The surface this nanobody covers is a largely helical face of a bacterial UPF0033 domain-containing protein, together with an adjoining loop. It offers nonpolar side chains in one region and a run of polar and positively charged ones in another.

Target sequence: MLLIYLYVKFYFDKVEFTIPSGLLALIRRVDKETGMADIKPDKVLDVRGLKCPMPLVKVRQSLRNMHSGEVLEIVADDITTKSTFAAYLKHSGDELLELDEAGEEIRYYIRKK

Starting nanobody: QVQLVESGGGLVQAGGSLRLSCAASERTDDIFVMGWFRQAPGKEREFVAAIFWKIDLIDYADSVKGRFTISRDNNKNTISLQMNSLKPEDTAVYYCAAELDDDDDDGNDDFTHWGQGTQVTVSS

Backbone model:
């Protein structure tokens, strides 16, 4: 679902000479239905180039230093983070708001409980 | 400060087995993760295996999966690495490392606490 949204958004951004009113309404509807484009993080953590277990170590350290309700954005490139982060969040109670995969990068948006 | 003490390294023929151990030198409030890294001559240090204390998660580098087993002693802050079907490519200094629950993010991309290392040599 997120991947379909990103594909549609990327495609329409490339076909912009004159946007008919109908196409603009479709683009706005897709944004409204996903809501994911509006997440604004309070902190950004870049763990690209780090391998297991360092991404999870860094995420935990960041979340410990954040206030309840704040959002952490994590940029990762190790696919194992999908399972390790899920295991951690299940026990910590922090909430995964969004996971965005584009190319070789994975972006996580986690709300501190 | 926690100190990590490795033991069990040595010389073994290819196809053989070794068991490494690492103990934290003092009781710490909480360990978050402990693991093993290794560094062969002329290579960068690489991850081998890790075991988390607070979540049911064990992870291995692809190069050792199925041959190495990490475990922990629930009664003390000790991990072991059982290394089976050893190959000459496994020759390295093996380091124990740990991150505690209370360790701060100091901008370092590595674990905070390291042992002195133990040599493992696999002869062909």
């Amino acid at each position: 679902m997120l991947l379909i949204y990103l594909y549609v958004k990327f495609y329409f951004d490339k076909v912009e000479f004159t946007i008919p009113s109908g196409l603009l309404a479709l683009i706005r509807r897709v944004d409204k239905e996903t809501g994911m484009a509006d997440i604004k993080p309070d902190k950004v953590l870049d763990v690209r180039g780090l391998k297991c277990p360092m991404p999870l170590v860094k995420v935990r350290q960041s979340l410990r230093n954040m206030h309840s309700g704040e959002v952490l954005e994590i940029v990762a490139d190790d696919i194992t983070t999908k399972s390790t982060f899920a295991a951690y969040l299940k026990h910590s109670g922090d909430e995964l708001l969004e996971l965005d995969e584009a190319g070789e990068e994975i972006r996580y948006y986690i709300r501190k409980k | 400060q926690v100190q990590l003490v490795e033991s069990g390294g040595g010389l073994v023929q290819a196809g053989g087995s070794l068991r490494l151990s690492c103990a934290a030198s003092e009781r710490t409030d909480d360990i978050f993760v402990m693991g093993w890294f290794r560094q062969a001559p002329g290579k960068e240090r690489e991850f081998v295996a890790a075991i988390f204390w607070k979540i049911d998660l064990i992870d291995y580098a692809d190069s050792v999966k199925g041959r190495f087993t990490i475990s922990r002693d629930n009664n003390k802050n000790t991990i072991s690495l059982q290394m089976n079907s050893l190959k000459p490519e496994d020759t390295a200094v093996y380091y124990c490392a740990a991150e505690l629950d209370d360790d701060d993010d100091d901008g370092n991309d590595d674990f905070t606490h390291w042992g002195q290392g133990t040599q493992v040599t696999v002869s062909s």

All structures and outcomes here are computed, and none has been measured. Numbering runs sequentially along each chain, without an antibody scheme. Every mutation is in the binder, and each trial is compared with the working design, the best so far.

Initially, the binder's CDR1 and CDR2 loops and framework Phe47 cover target Cys52, Pro53, Leu56, Val57 and Tyr88. Its acidic CDR3 reaches target Lys58, Arg60, Gln61 and Arg64.

Trial 1. What is the verdict on phenylalanine 32 to glutamate, valine 33 to methionine and phenylalanine 111 to leucine?

Result: Unfavourable, with far weaker predicted binding. Binder Phe32 originally rests against target Val57, Arg60 and Tyr88, Val33 grazes target Val57, and Phe111 covers target Pro53 and Met54. The variant has no reliable pose. Putting a charge in place of the Phe32 ring may be costly, but the mutations cannot be separated.

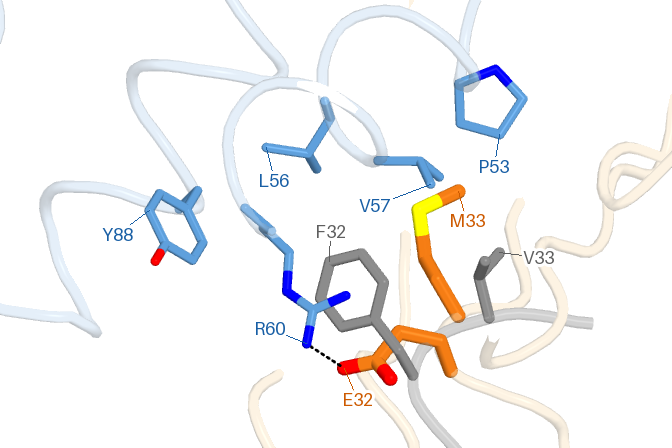
Phenylalanine 32 to glutamate and valine 33 to methionine near target Val57, Arg60 and Tyr88, with old side chains gray, new ones orange and target residues blue. These views use one predicted model apiece and draw its polar contacts as dashes; a bond that most other predictions lack is treated as absent in the text.

Trial 2. With aspartate 101 to glutamate and aspartate 109 to asparagine, is the variant better, worse or the same?

Result: About the same in predicted binding, so the working design stays. Binder Glu101 keeps the salt bridge to target Arg60 and the backbone hydrogen bonds to Arg60 and Arg64. Binder Asn109 still touches target Leu50 but gives up the salt bridge to Lys58, suggesting that this charge pair is dispensable.

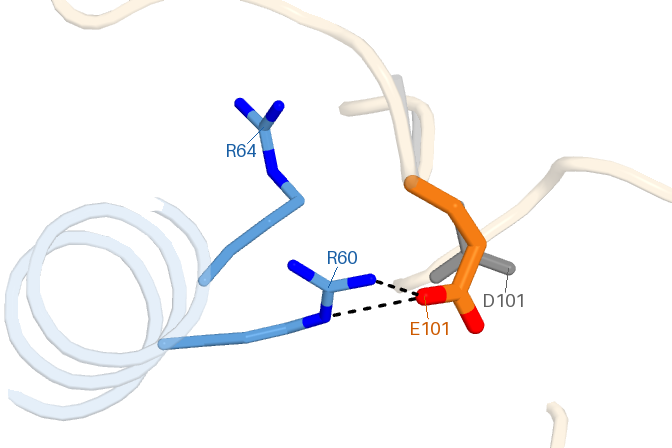
Aspartate 101 to glutamate beside target Arg60 and Arg64.

Trial 3. Would you expect phenylalanine 52 to leucine and asparagine 108 to serine to loosen the binder's hold?

Result: Yes, the predicted hold loosens greatly. Binder Ser108 preserves the backbone hydrogen bond to target Lys58, while Leu52 keeps target Leu56 but loses Pro53. New contacts elsewhere, including with target Ala87 and His91, do not compensate. Aromatic rings stack well on proline, so the missing ring is a plausible cause.

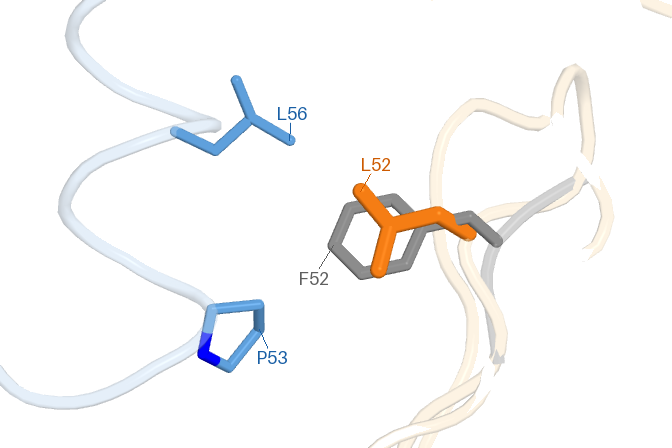
Phenylalanine 52 to leucine beside target Pro53 and Leu56.

Trial 4. Is a variant with isoleucine 55 to valine, aspartate 102 to glutamate and aspartate 109 to glycine worse than the working design?

Result: Yes, it is predicted to bind worse. Binder Val55 retains target Tyr88 and His91, but position 102 loses its salt bridge to target Arg64. Binder Gly109 gives up target Leu50 and the Lys58 salt bridge, and Asn108 loses its hydrogen bond to that lysine. A less securely anchored CDR3 may explain the decline.

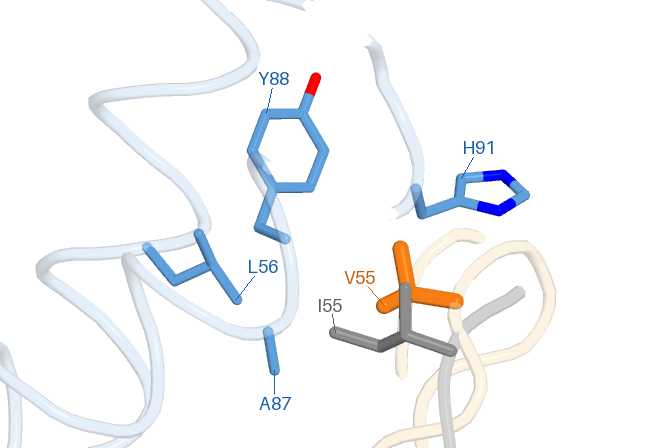
Isoleucine 55 to valine near target Tyr88 and His91.

Trial 5. Are aspartate 109 to tyrosine and phenylalanine 111 to leucine likely to make the binder stickier?

Result: Yes, it is predicted to be stickier, and both mutations enter the working design. Binder Tyr109 lies against target Leu50 and Lys58, replacing a salt bridge with packing. Binder Leu111 keeps target Pro53 and Met54. Binder Val33 and Phe37 now reach that proline as Ala50 leaves it, and Phe52 gains target Cys52. The smaller leucine may let the target loop settle closer, though neither mutation is tested alone.

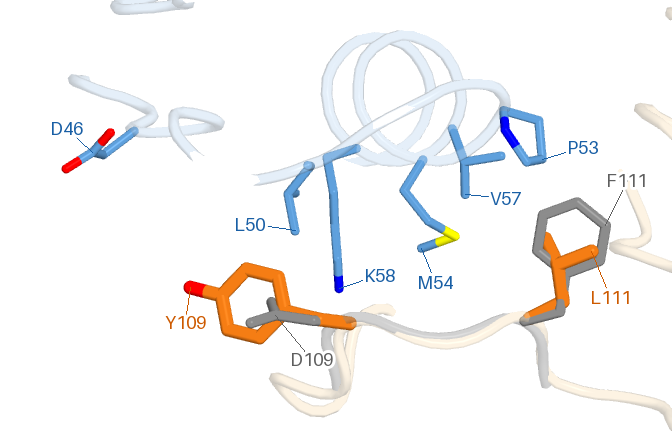
Phenylalanine 111 to leucine and aspartate 109 to tyrosine near target Leu50, Pro53, Met54 and Lys58.

Trial 6. What is the verdict on phenylalanine 32 to leucine and leucine 57 to isoleucine?

Result: Unfavourable, as modelled binding falls sharply. In the working design, binder Phe32 spans target Leu56, Val57, Arg60 and Tyr88, and binder Leu57 meets target Thr84. No dependable pose emerges for the variant. Leucine may be too small to do the ring's job.

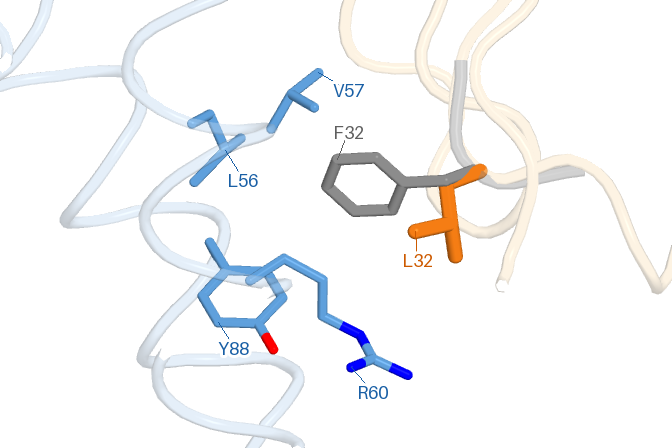
Phenylalanine 32 to leucine, laid onto the earlier pose, near target Leu56, Val57, Arg60 and Tyr88.

Trial 7. Do aspartate 105 to tyrosine, tyrosine 109 to glycine and leucine 111 to valine leave binding better, worse or the same?

Result: Far worse, by prediction, and the placement is uncertain. The mutations remove the charge that binder Asp105 pairs with target Lys58, strip away the ring against target Leu50, and shorten the side chain over target Pro53 and Met54. Any of these could contribute.

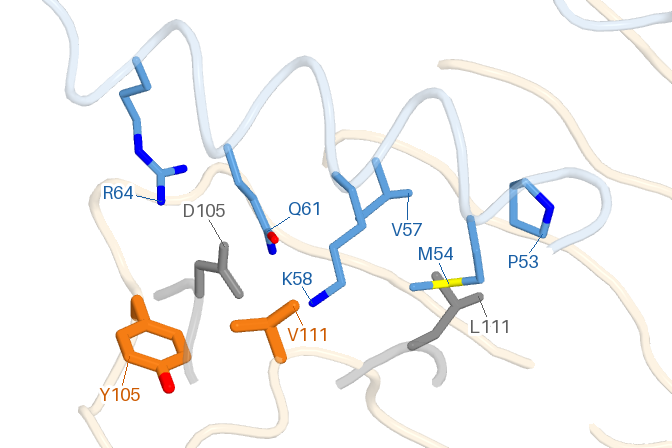
Aspartate 105 to tyrosine and leucine 111 to valine, laid onto the earlier pose, near target Pro53, Met54, Lys58 and Gln61.

Trial 8. Would you expect aspartate 59 to asparagine and glutamate 99 to asparagine to weaken the grip?

Result: No, the computed grip tightens, and both mutations are carried forward. Binder Asn59 touches target Cys52 as the aspartate did. Binder Asn99 only brushes target Val57 and Gln61, losing the hydrogen bond to the latter, but Asp103 gains a backbone hydrogen bond to that glutamine. Binder Ile55 leaves target Ala87. These contacts do not clearly explain the gain; shedding acids that had no salt bridge to the target may make burial easier.

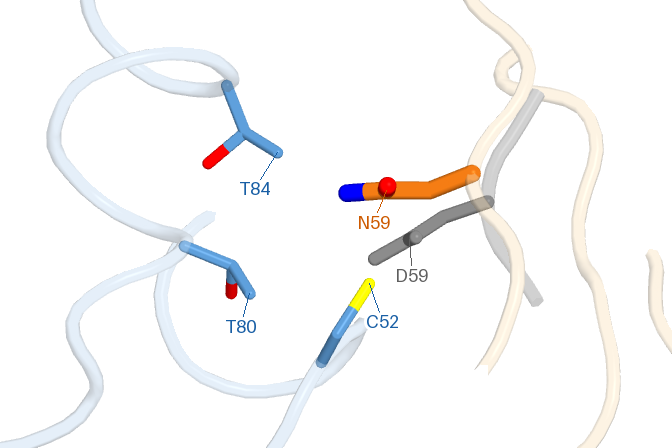
Aspartate 59 to asparagine near target Cys52, Thr80 and Thr84.

Trial 9. Does the binder fare worse with aspartate 105 to asparagine and threonine 112 to leucine?

Result: Yes, predicted binding is weaker. Binder Asp105 pairs with target Lys58 and touches Gln61, whereas Asn105 makes no lasting contact. Binder Asp103 and Asn108 also lose their backbone hydrogen bonds to the target. Binder Leu112 newly reaches target Met54 and Asn99 meets Val57, apparently too little to offset the loosened polar network.

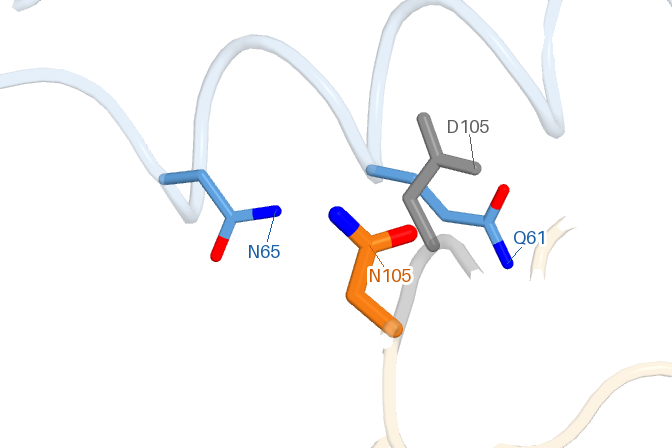
Aspartate 105 to asparagine near target Gln61 and Asn65, with the old binder laid onto the new pose.

Trial 10. Is the binder likely to be stickier with isoleucine 55 to tryptophan, tyrosine 109 to glutamate and leucine 111 to valine?

Result: No, it is predicted to be much less sticky, with no trustworthy pose. Tryptophan may crowd target Tyr88 and His91, where binder Ile55 fits. Glutamate brings a charge beside target Leu50, and valine has less reach toward target Pro53 and Met54. The cause remains unresolved.

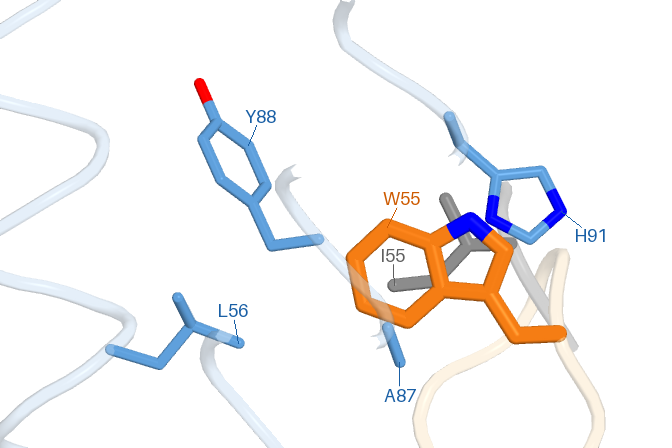
Isoleucine 55 to tryptophan near target Ala87, Tyr88 and His91.

Trial 11. What is the verdict on phenylalanine 52 to isoleucine and tyrosine 109 to lysine?

Result: Unfavourable, with a large predicted loss and no settled pose. Binder Phe52 covers target Cys52, Pro53 and Leu56, and isoleucine lacks its flat face. Replacing the ring against target Leu50 with lysine also adds positive charge near target Lys58, which could repel it.

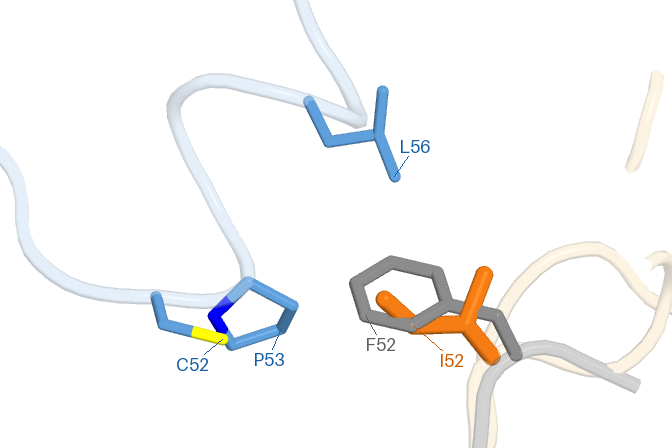
Phenylalanine 52 to isoleucine beside target Cys52, Pro53 and Leu56.

Trial 12. Is the variant with phenylalanine 32 to leucine, aspartate 104 to asparagine and aspartate 105 to tyrosine better, worse or the same?

Result: Much worse in the model. Binder Leu32 keeps target Val57 and Arg60 but misses Leu56. Binder positions 104 and 105 lose their salt bridges to target Arg64 and Lys58, respectively. Binder Tyr105 does lie against target Met54, Val57 and Gln61, but this seems insufficient to repay the combined losses.

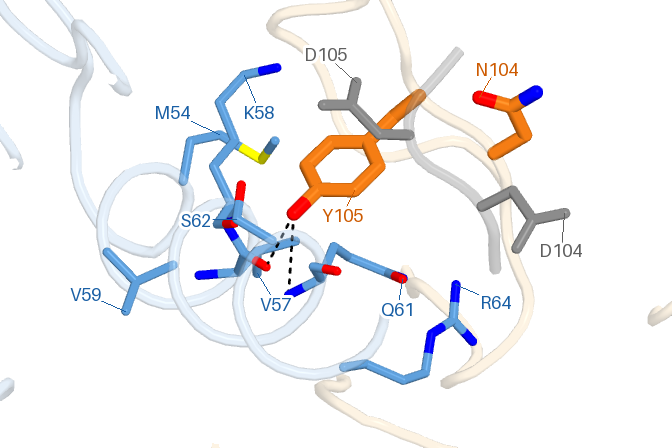
Aspartate 105 to tyrosine and aspartate 104 to asparagine near target Met54, Lys58, Gln61 and Arg64.

Trial 13. Would you expect phenylalanine 52 to tyrosine, leucine 57 to isoleucine and tyrosine 109 to asparagine to loosen the hold?

Result: No, the predicted hold tightens, and all three join the working design. Binder Tyr52 keeps a ring on target Pro53 and Leu56, though it leaves Cys52. Binder Ile57 retains target Ala87 without Thr84, and Asn109 still meets target Leu50. Elsewhere, binder Ala50 regains target Pro53, Lys54 reaches target His91, and Ile55 trades that histidine for Ala87. CDR2 may sit better overall, but no single mutation can be credited.

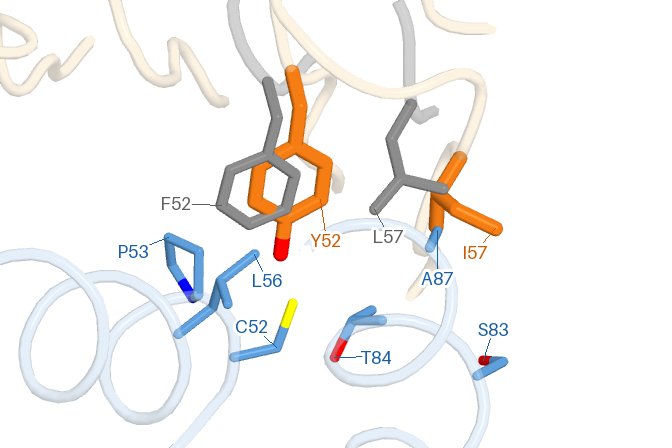
Phenylalanine 52 to tyrosine and leucine 57 to isoleucine near target Pro53, Leu56, Thr84 and Ala87.

Trial 14. Do phenylalanine 32 to asparagine and aspartate 104 to asparagine make binding worse?

Result: Yes, it is predicted to be far worse. Binder Asn32 hydrogen-bonds to target Arg60 but abandons the ring's packing on Leu56, Val57 and Tyr88. Binder Asn104 loses the salt bridge to target Arg64, and Asp101 loses its own to target Arg60. The new hydrogen bonds, including one from binder Tyr52 to the target Pro53 backbone, appear a poor exchange.

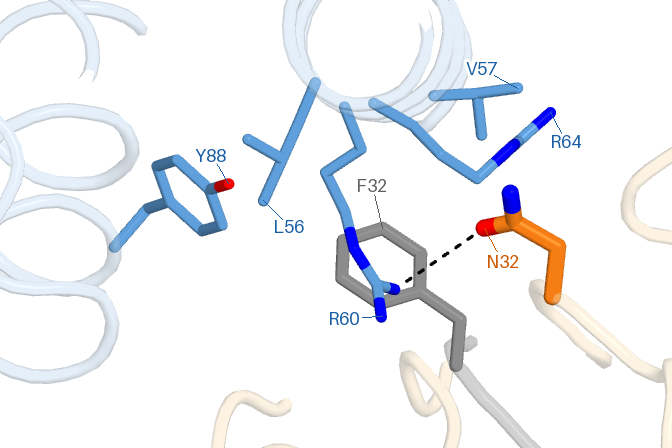
Phenylalanine 32 to asparagine near target Leu56, Val57, Arg60 and Tyr88.

Trial 15. Are aspartate 104 to histidine, aspartate 105 to threonine and asparagine 109 to tyrosine likely to add stickiness?

Result: No, the variant is predicted to be less sticky. Binder His104 and Thr105 forfeit the salt bridges to target Arg64 and Lys58, and Asp103 loses its backbone hydrogen bonds to target Gln61 and Arg64. Binder Tyr109 keeps target Leu50 and has served in earlier working designs, so the missing acids are the likelier cause.

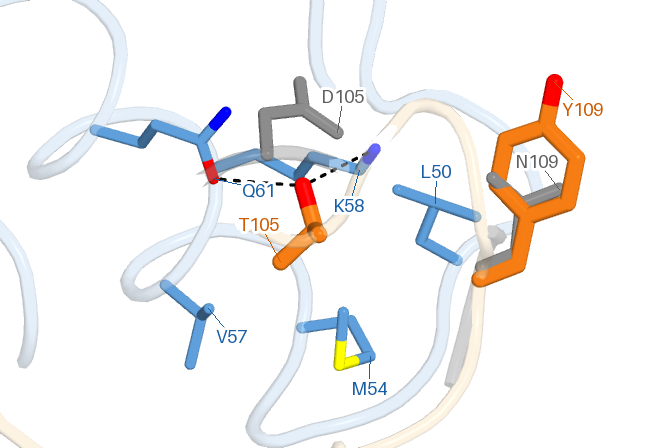
Aspartate 105 to threonine and asparagine 109 to tyrosine near target Leu50, Lys58 and Gln61.

Trial 16. What is the verdict on isoleucine 55 to leucine, asparagine 108 to tryptophan and leucine 111 to tryptophan?

Result: Unfavourable, with much weaker computed binding. Binder Leu55 keeps target Tyr88 and swaps Ala87 for His91, while Trp111 still covers target Pro53 and Met54. Binder Trp108 loses the backbone hydrogen bond to target Lys58, and Asp103 and Asp104 lose their bonds to target Arg64. The bulky rings may displace CDR3.

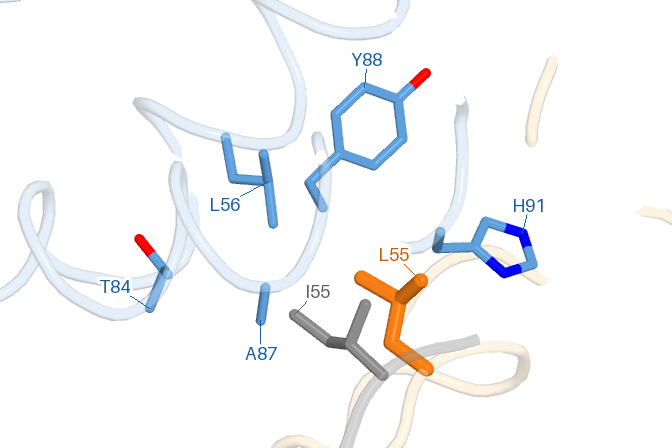
Isoleucine 55 to leucine near target Ala87, Tyr88 and His91.

Trial 17. With phenylalanine 32 to tyrosine, tyrosine 52 to arginine and leucine 111 to isoleucine, is binding better, worse or the same?

Result: Far worse as predicted, without a credible pose. Arginine puts a charge where binder Tyr52 covers target Pro53 and Leu56, a likely mismatch. The added hydroxyl near target Tyr88 and the altered branching over target Met54 could also matter.

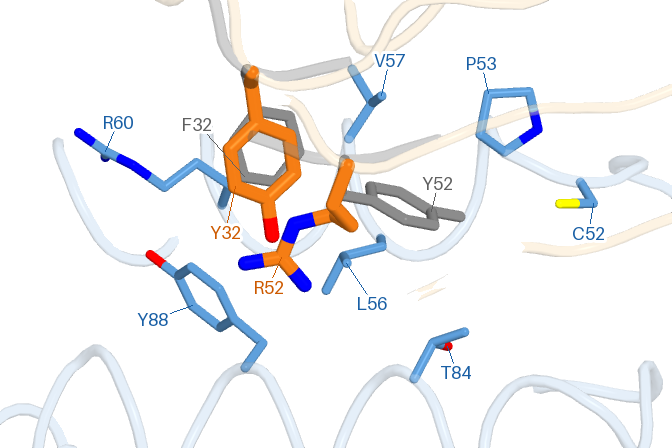
Phenylalanine 32 to tyrosine and tyrosine 52 to arginine, laid onto the earlier pose, near target Pro53, Leu56, Arg60 and Tyr88.

The best design is that of trial 13, with Tyr52, Ile57, Asn59, Asn99, Asn109 and Leu111 differing from the start. It is predicted to bind far better than the starting nanobody, with a confidently modelled interface.

Final nanobody: QVQLVESGGGLVQAGGSLRLSCAASERTDDIFVMGWFRQAPGKEREFVAAIYWKIDIINYADSVKGRFTISRDNNKNTISLQMNSLKPEDTAVYYCAANLDDDDDDGNNDLTHWGQGTQVTVSS

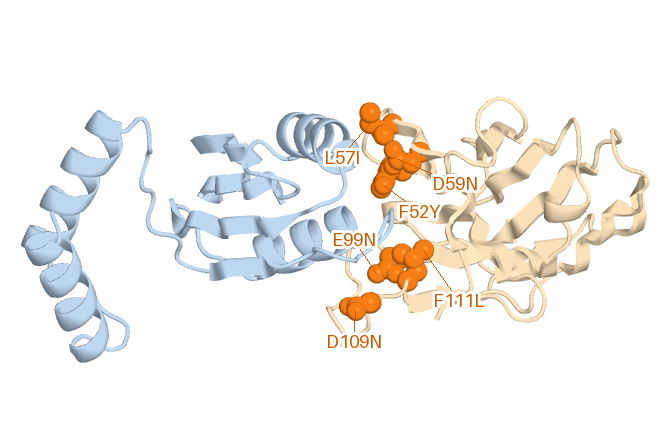
The whole final complex, with the target pale blue, the binder pale orange and side chains that differ from the start as orange spheres.

The predictions favour close, mostly nonpolar packing around target Pro53, Met54, Leu56 and Val57. That means phenylalanine at binder position 32, phenylalanine or tyrosine at 52, and leucine at 111, supported by Val33, Phe37 and Phe47. Isoleucines at binder positions 55 and 57 suit the helix bearing target Ala87 and Tyr88.

They also favour aspartates at binder positions 104 and 105 and an acid at 101, facing target Arg64, Lys58 and Arg60, respectively. Binder positions 59, 99 and 109 can be neutral, and asparagine serves at each. Since mutations came in groups, these preferences are inferences, but the predictions argue against removing the rings at 32 and 52, neutralizing 104 or 105, or crowding the interface with tryptophan.